Q: What is the starting design, and how does it sit on its target?

A: The target is acylphosphatase from a Candidatus Woesearchaeota archaeon: MITAQIIINGLVQGVSFRYYTKKTALSLGLTGFVKNLKDGSVEIVVRGNKDNINKLINWCKKGSEQAKVENVKIKEINLIEKFNLFEIRY

The binder is a nanobody, numbered sequentially along its chain: QVQLQESGGGLVQAGGSLRLSCAASGRTFSIKAMGWFRQAPGKEREFVATIHLNLGFTYYTDSVKGRFTISRDNAKNTVYLQMNSLKPDDTAVYYCAANLGPFSISGDESDYDYWGQGTQVTVSS

Predicted structure:
């Protein structure tokens, strides 16, 4: 079990990116959240096993159909917060 | 305070295979990812492949996908680049690089903090 922060840059807001991130994360049994940041990027905080987190990261490289993903940054983090499911935060 | 040593370069005929190694020494616990870049004569250095050491996540430039495989041996602080189906266009000096974080999968050289001296790969037709 690890927790990772993933920052996605590009044309990634207003293109259903968060909706499909949630759908993908739930299908992988991952917990955490996805939110839009002020600078136009999308932040994901995700907890689960390495293999399923890697699958989510691979999905993020393309993102939703209308997204144009330019960069994906990944940082392992220590976070005490418990997540029950995977949610969109505003 | 990280030193990187490449090995395994050489001359190989087109269609052949070669395996590069990069051994890290020094403060290796701070390394988050390692990757390979290459520079052909008269060209800018370009990204080839990277691996996140803890996650095992890999990322490749399009021209090497399906032919090159990056892997790691964390116990030896070593990464490998297995290069199959080599083409003359793969001829370059190959550099190992280490990222102390945060890690990016864009292949940006500025994300890498330490660099090896390079090893020559020459693919003859």
């Amino acid at each position: 079990m690890i927790t990772a922060q993933i920052i996605i840059n590009g044309l990634v807001q207003g293109v259903s990116f968060r909706y499909y991130t949630k759908k993908t994360a739930l299908s992988l049994g991952l917990t955490g959240f996805v939110k839009n940041l002020k600078d136009g990027s999308v932040e994901i905080v995700v907890r689960g096993n390495k293999d399923n987190i890697n699958k989510l990261i691979n999905w993020c490289k393309k993102g939703s159909e209308q997204a144009k993903v330019e960069n994906v940054k990944i940082k392992e983090i220590n976070l005490i917060e418990k997540f029950n499911l995977f949610e969109i935060r505003y | 305070q990280v030193q990187l040593q490449e090995s395994g370069g050489g001359l190989v005929q087109a269609g052949g295979s070669l395996r590069l190694s990069c051994a890290a020494s020094g403060r290796t616990f701070s390394i988050k990812a390692m990757g390979w870049f290459r520079q052909a004569p008269g060209k800018e250095r370009e990204f080839v492949a990277t691996i996140h050491l803890n996650l095992g996540f890999t990322y490749y430039t399009d021209s090497v996908k399906g032919r090159f495989t990056i892997s790691r041996d964390n116990a030896k602080n070593t990464v490998y680049l297995q290069m199959n189906s080599l083409k003359p266009d793969d001829t370059a000096v190959y550099y190992c690089a280490a990222n102390l974080g945060p890690f990016s999968i864009s292949g940006d050289e500025s994300d890498y903090d330490y660099w090896g001296q390079g090893t020559q790969v020459t693919v003859s037709s």

All structures and outcomes here are model predictions, so experiments might show something different.

In CDR2, binder N54 hydrogen bonds to target K50 and E76, and H52 rests against E76. Binder L55 packs on target I2, while F57 and Y59 lie along a target helix, at N54, I57, N58 and K61. CDR3 follows a target strand: binder F103 and I105 pair backbone to backbone with target I74 and V72, and S104 hydrogen bonds to target N71.

Q: The first round makes H52→E in CDR2 and F103→V in CDR3. What happens?

A: The pair is predicted to be damaging, and no reliable pose emerges. Glutamate at binder 52 would bring negative charge beside target E76, and valine offers target I74 less surface than phenylalanine. Either could be responsible.

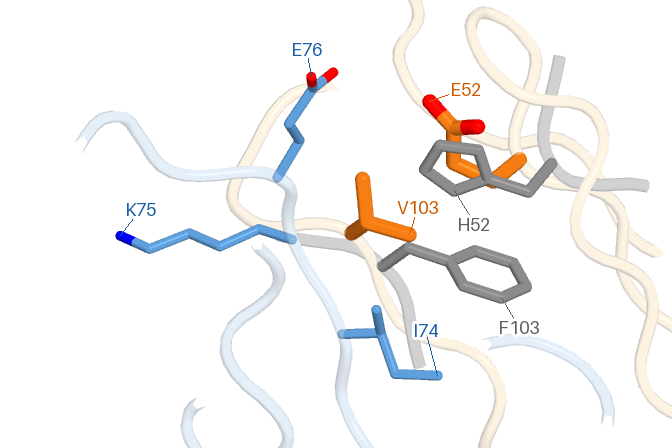
Binder edits F103→V and H52→E near target I74, K75 and E76, with old side chains gray, new ones orange and target residues blue. Only one of the repeated predictions is pictured each time, with dashes for its possible hydrogen bonds; the text goes by what most predictions agree on, which may be fewer bonds.

Q: What about G56→D, F57→Y and F103→Q?

A: Computed binding goes down, and the binder's placement becomes uncertain. Binder G56 only grazes target N54, and aspartate may crowd that spot. The other edits add polarity to side chains that pack against target I57 and I74. Their effects cannot be separated.

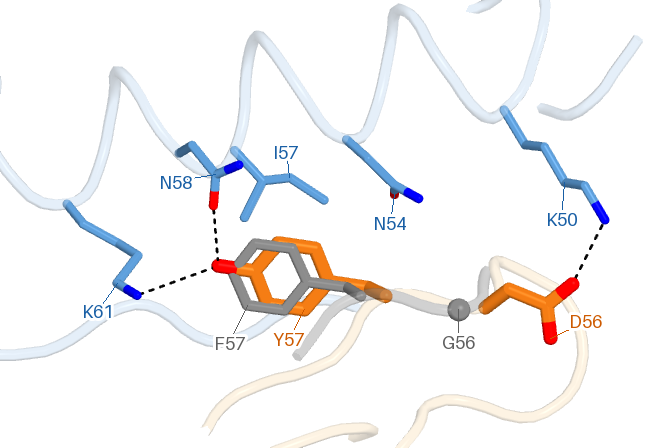
Binder edits F57→Y and G56→D with target K50, N54, I57, N58 and K61.

Q: And N54→D alone, in CDR2?

A: It is expected to reduce affinity sharply, leaving no dependable pose. The binder's asparagine bridges target K50 and E76, and its amide can both donate and accept hydrogen bonds. Aspartate has nearly the same shape, but probably fails because it cannot donate to E76 and repels its charge.

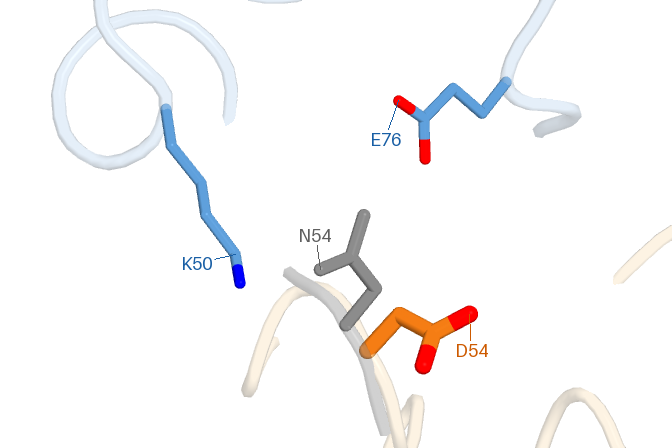
Binder edit N54→D with target K50 and E76.

Q: How do L55→G and I105→N fare?

A: The modelled interface deteriorates badly, with no settled binding position. Glycine removes the side chain that covers target I2, and asparagine puts a polar group where binder I105 packs against target V72 and K61. Losing hydrophobic contact in both loops is a plausible cause.

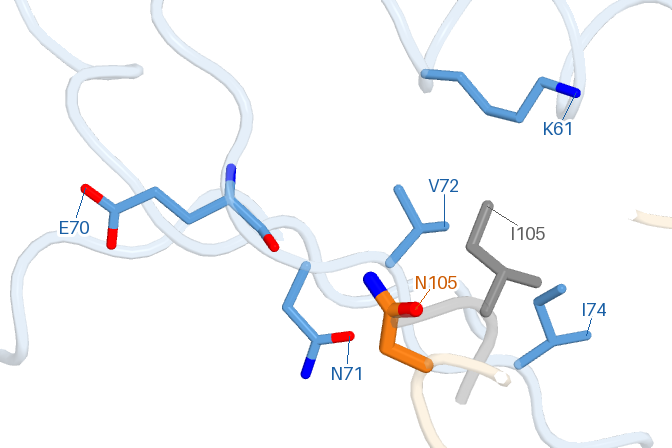
Binder edit I105→N, laid onto the earlier design's pose, with target K61, E70, N71, V72 and I74.

Q: What comes of N99→D, F103→D and S104→T, all in CDR3?

A: This variant is expected to be a weaker binder, and its pose is unresolved. Binder N99 has no consistent target contact, and threonine keeps the hydroxyl that S104 offers target N71. A charge at binder 103, against hydrophobic target I74, is the likeliest culprit, though it is not isolated.

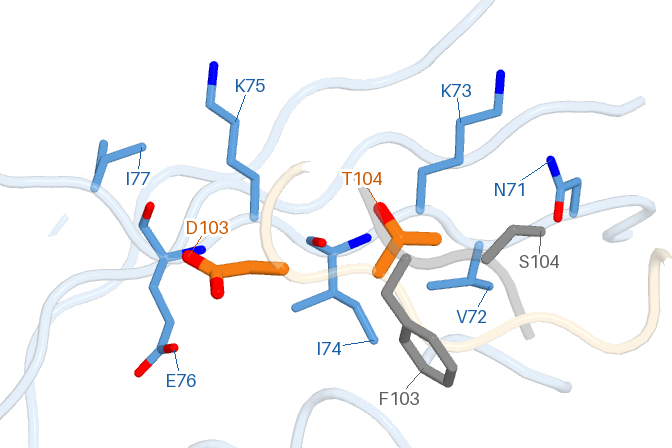
Binder edits F103→D and S104→T, laid onto the earlier design's pose, with target N71 through I77.

Q: What do L55→S and Y59→D do?

A: Computed binding falls steeply, and no convincing complex forms. Serine is small and polar, a poor substitute for leucine against target I2. Aspartate might attract target K61, but gives up the ring that packs on it, and any attraction seems not to rescue the pair.

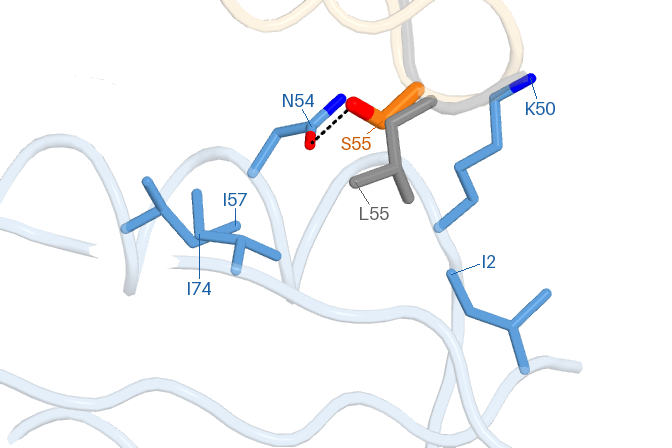
Binder edit L55→S with target I2, K50, N54, I57 and I74.

Q: The next round combines F57→Y, Y59→R and P102→I. How does it go?

A: It is predicted to be severely damaging, without a trustworthy pose. Arginine at binder 59 would face target K61, positive against positive. Tyrosine adds a hydroxyl by the target helix, and replacing binder P102, which just brushes target I74, may loosen CDR3. Any of these could contribute.

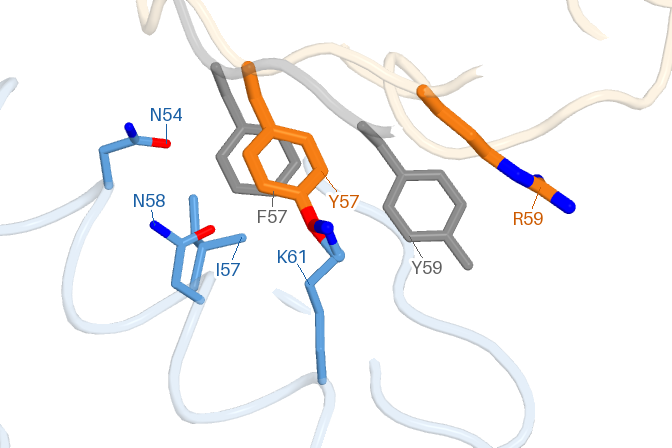
Binder edits F57→Y and Y59→R with target N54, I57, N58 and K61.

Q: What about L55→I by itself?

A: The modelled interface improves, and this becomes the working design. Isoleucine keeps the contact with target I2 and also packs on target N54 and I57, although the backbone hydrogen bond to target N54 disappears. In CDR3, binder S104 trades its bond to target N71 for packing on K73, while binder I105 picks up N71. A differently branched hydrophobic side chain seems to reseat both loops.

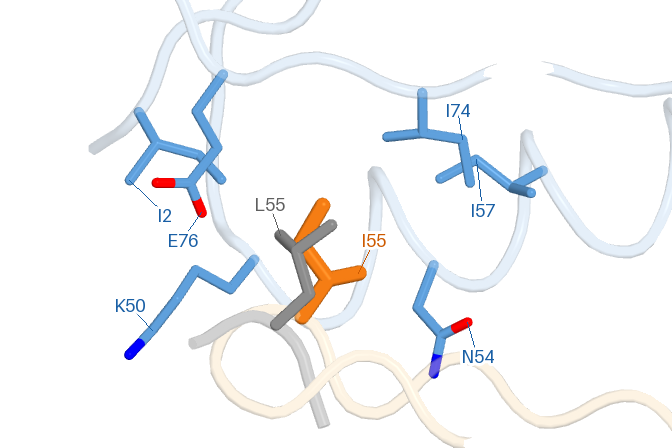
Binder edit L55→I with target I2, K50, N54, I57, I74 and E76.

Q: And N54→W with S106→H?

A: They are expected to reduce affinity greatly, and the pose is no longer well defined. Tryptophan is probably too bulky to reproduce the hydrogen bonds from binder N54 to target K50 and E76. Histidine may also disturb the backbone bond from binder 106, in CDR3, to target N71.

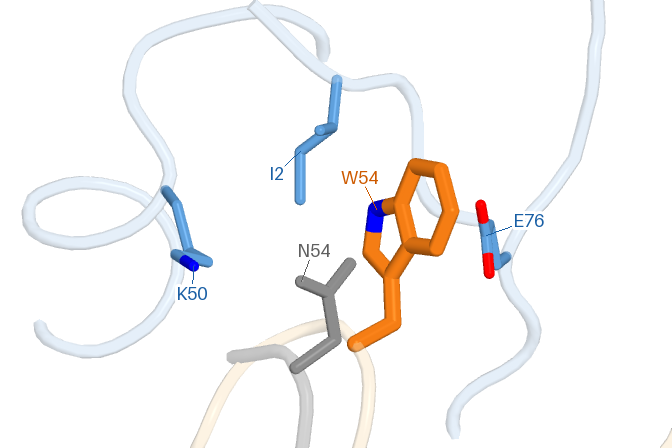
Binder edit N54→W with target I2, K50 and E76.

Q: What follows from Y59→N and F103→M?

A: Computed binding goes up, and both edits join I55 in the working design. Binder N59 hydrogen bonds to target K61, where tyrosine only packed. Methionine, flexible and hydrophobic, keeps both the packing and the backbone pairing with target I74. Binder N54 and I55 also regain backbone bonds to the target helix, though I55 loses its packing there. Neither edit can take sole credit.

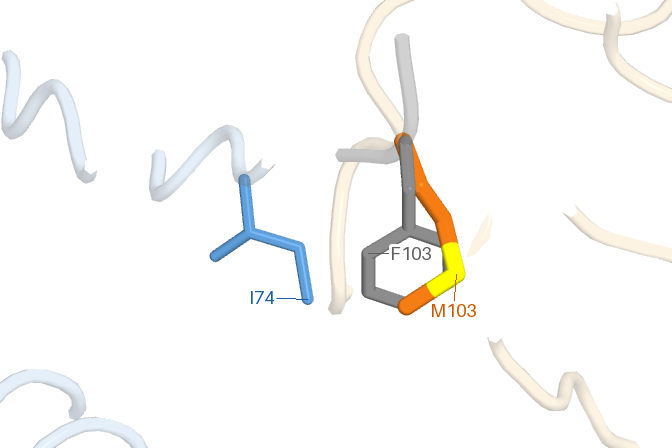
Binder edit F103→M with target I74.

Q: How does N54→Q do?

A: The result is expected to be a much weaker binder, with no clear pose. Glutamine keeps the amide but is one carbon longer, which probably misplaces it between target K50 and E76. Together with the aspartate result, this suggests that both length and chemistry matter.

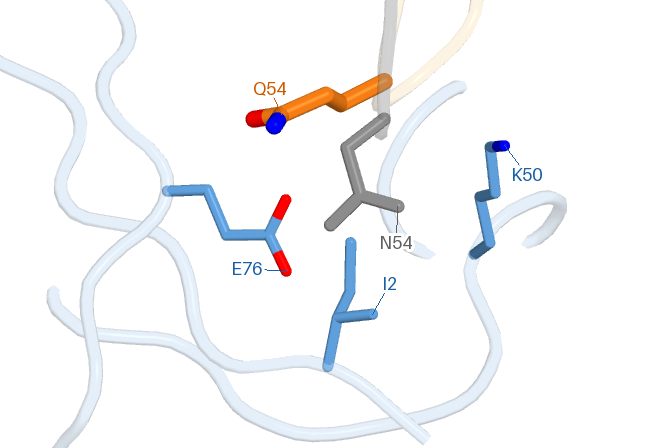
Binder edit N54→Q with target I2, K50 and E76.

Q: What about S104→F in CDR3?

A: The modelled interface deteriorates markedly. Binder S104 hydrogen bonds to target N71 in the working design, whereas phenylalanine packs on target I74 and pairs with its backbone. That is the role of binder M103, so the loop appears to slip along the strand. Binder I55 also loses contact with target K75 and E76.

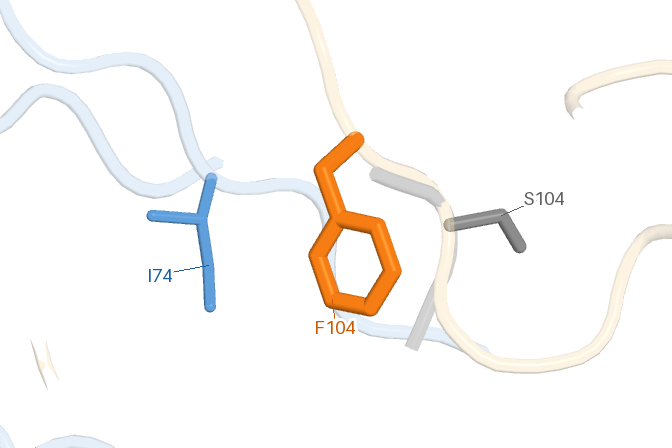
Binder edit S104→F with target I74, the old binder laid onto the new pose.

Q: And S104→K?

A: Computed binding goes down. Lysine gives up the hydrogen bond to target N71 and lies against target K73, where like charges may be unfavorable. Binder N54 and I55 also lose their backbone bonds to the target helix, so the effect seems to reach CDR2.

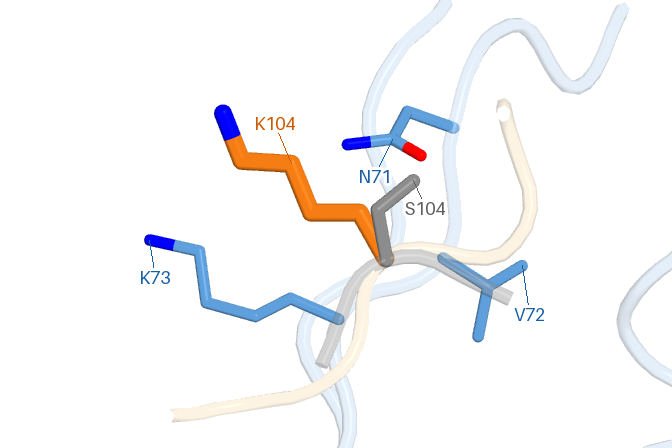
Binder edit S104→K with target N71, V72 and K73.

Q: What happens with G56→S and S104→Y?

A: The combination is predicted to be highly damaging. Serine at binder 56 hardly meets target N54, just like glycine. Tyrosine behaves as phenylalanine did, abandoning target N71 to pair with I74, while binder I55 again loses target K75 and E76. The resemblance suggests that an aromatic ring at 104 displaces the loop.

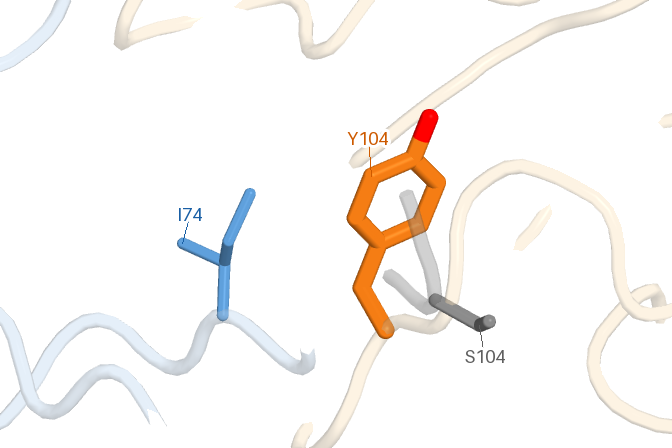
Binder edit S104→Y with target I74, the old binder laid onto the new pose.

Q: What do I55→L, P102→W and M103→L give?

A: They are expected to enhance affinity, and all enter the working design. Proline at binder 102 packs on target K73 and K75; tryptophan keeps those and extends to Q5, I7 and I74, covering neighboring strands. Binder L103 preserves the packing and pairing with target I74. The restored L55 holds target I2 but lets go of K75 and E76. The broad tryptophan surface is an appealing explanation, but it is never tested alone.

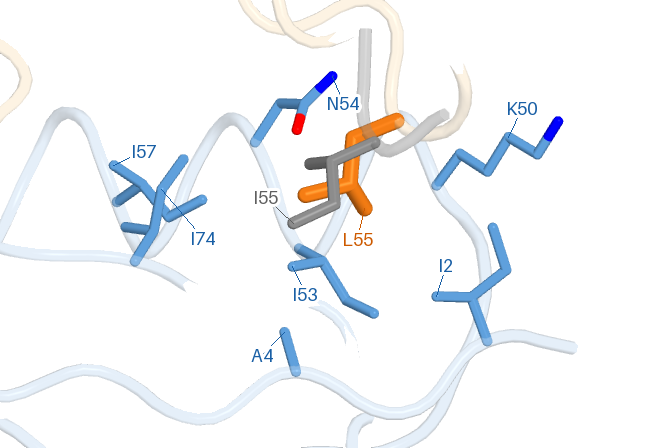
Binder edit I55→L with target I2, A4, K50, I53, N54, I57 and I74.

Q: How about N54→H, N59→D and S104→W?

A: Computed binding drops heavily, and no pose stands out. Histidine probably cannot copy the bridge between target K50 and E76. Tryptophan puts another large ring at binder 104, where serine now only skims target N71, V72 and K73. Aspartate at binder 59 could still bond to target K61, but its own effect is hidden.

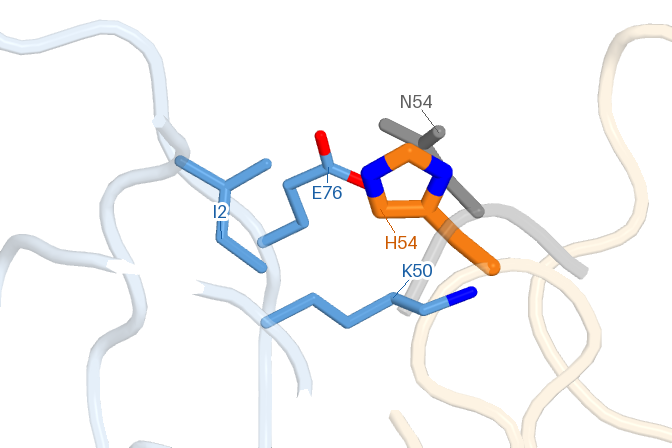
Binder edit N54→H with target I2, K50 and E76.

Q: And F57→Y, W102→F and I105→V?

A: This is expected to be a far weaker binder. Tyrosine gains a hydrogen bond to target N58 but leaves I74. Phenylalanine at binder 102 keeps only target K73, and valine at 105 retains its backbone pairing but no longer reaches target I57 or I74. Binder L103 also stops packing on I74. New hydrogen bonds, including some to target N71, apparently cannot repay the lost packing.

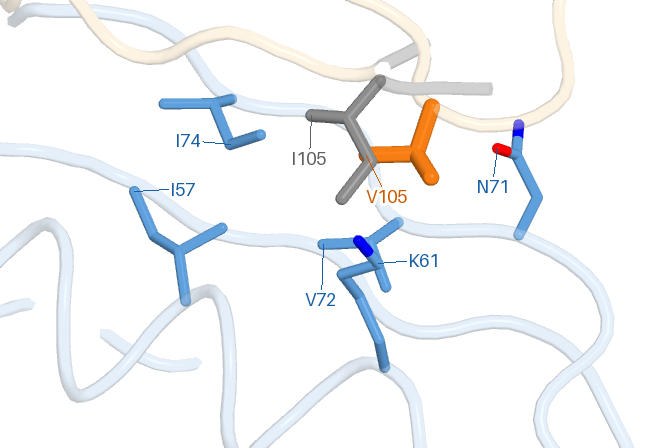
Binder edit I105→V with target I57, K61, N71, V72 and I74.

Q: Which design is best overall?

A: The one carrying Y59→N, P102→W and F103→L, with leucine back at 55. It is predicted to bind far better than the start, with a confidently modelled interface: QVQLQESGGGLVQAGGSLRLSCAASGRTFSIKAMGWFRQAPGKEREFVATIHLNLGFTNYTDSVKGRFTISRDNAKNTVYLQMNSLKPDDTAVYYCAANLGWLSISGDESDYDYWGQGTQVTVSS

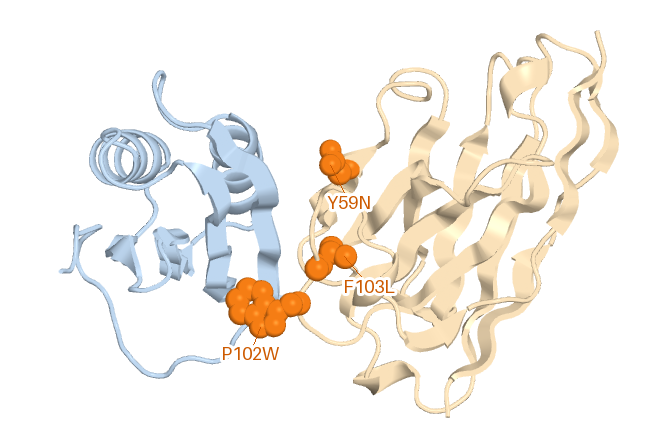
The final complex, with the target pale blue, the binder pale orange and side chains that differ from the start as orange spheres.

Q: So what does this target want from a binder?

A: In CDR2, the predictions favor asparagine at binder 54, bridging target K50 and E76, and leucine or isoleucine at 55 against target I2. They favor phenylalanine at 57 over target I57 and I74, and a neutral hydrogen-bonding residue such as asparagine at 59 for target K61.

In CDR3, they favor backbone pairing with target V72 and I74, supported by hydrophobic side chains: tryptophan at binder 102, leucine or methionine at 103 and isoleucine at 105, with a small serine at 104.

The clearest things to avoid are replacing binder N54, even with a close relative, and putting an aromatic ring or lysine at 104. Shrinking the hydrophobic residues at 55, 102, 103 and 105, or making 55, 57, 103 or 105 more polar, also looks unfavorable, though that evidence comes from combined edits.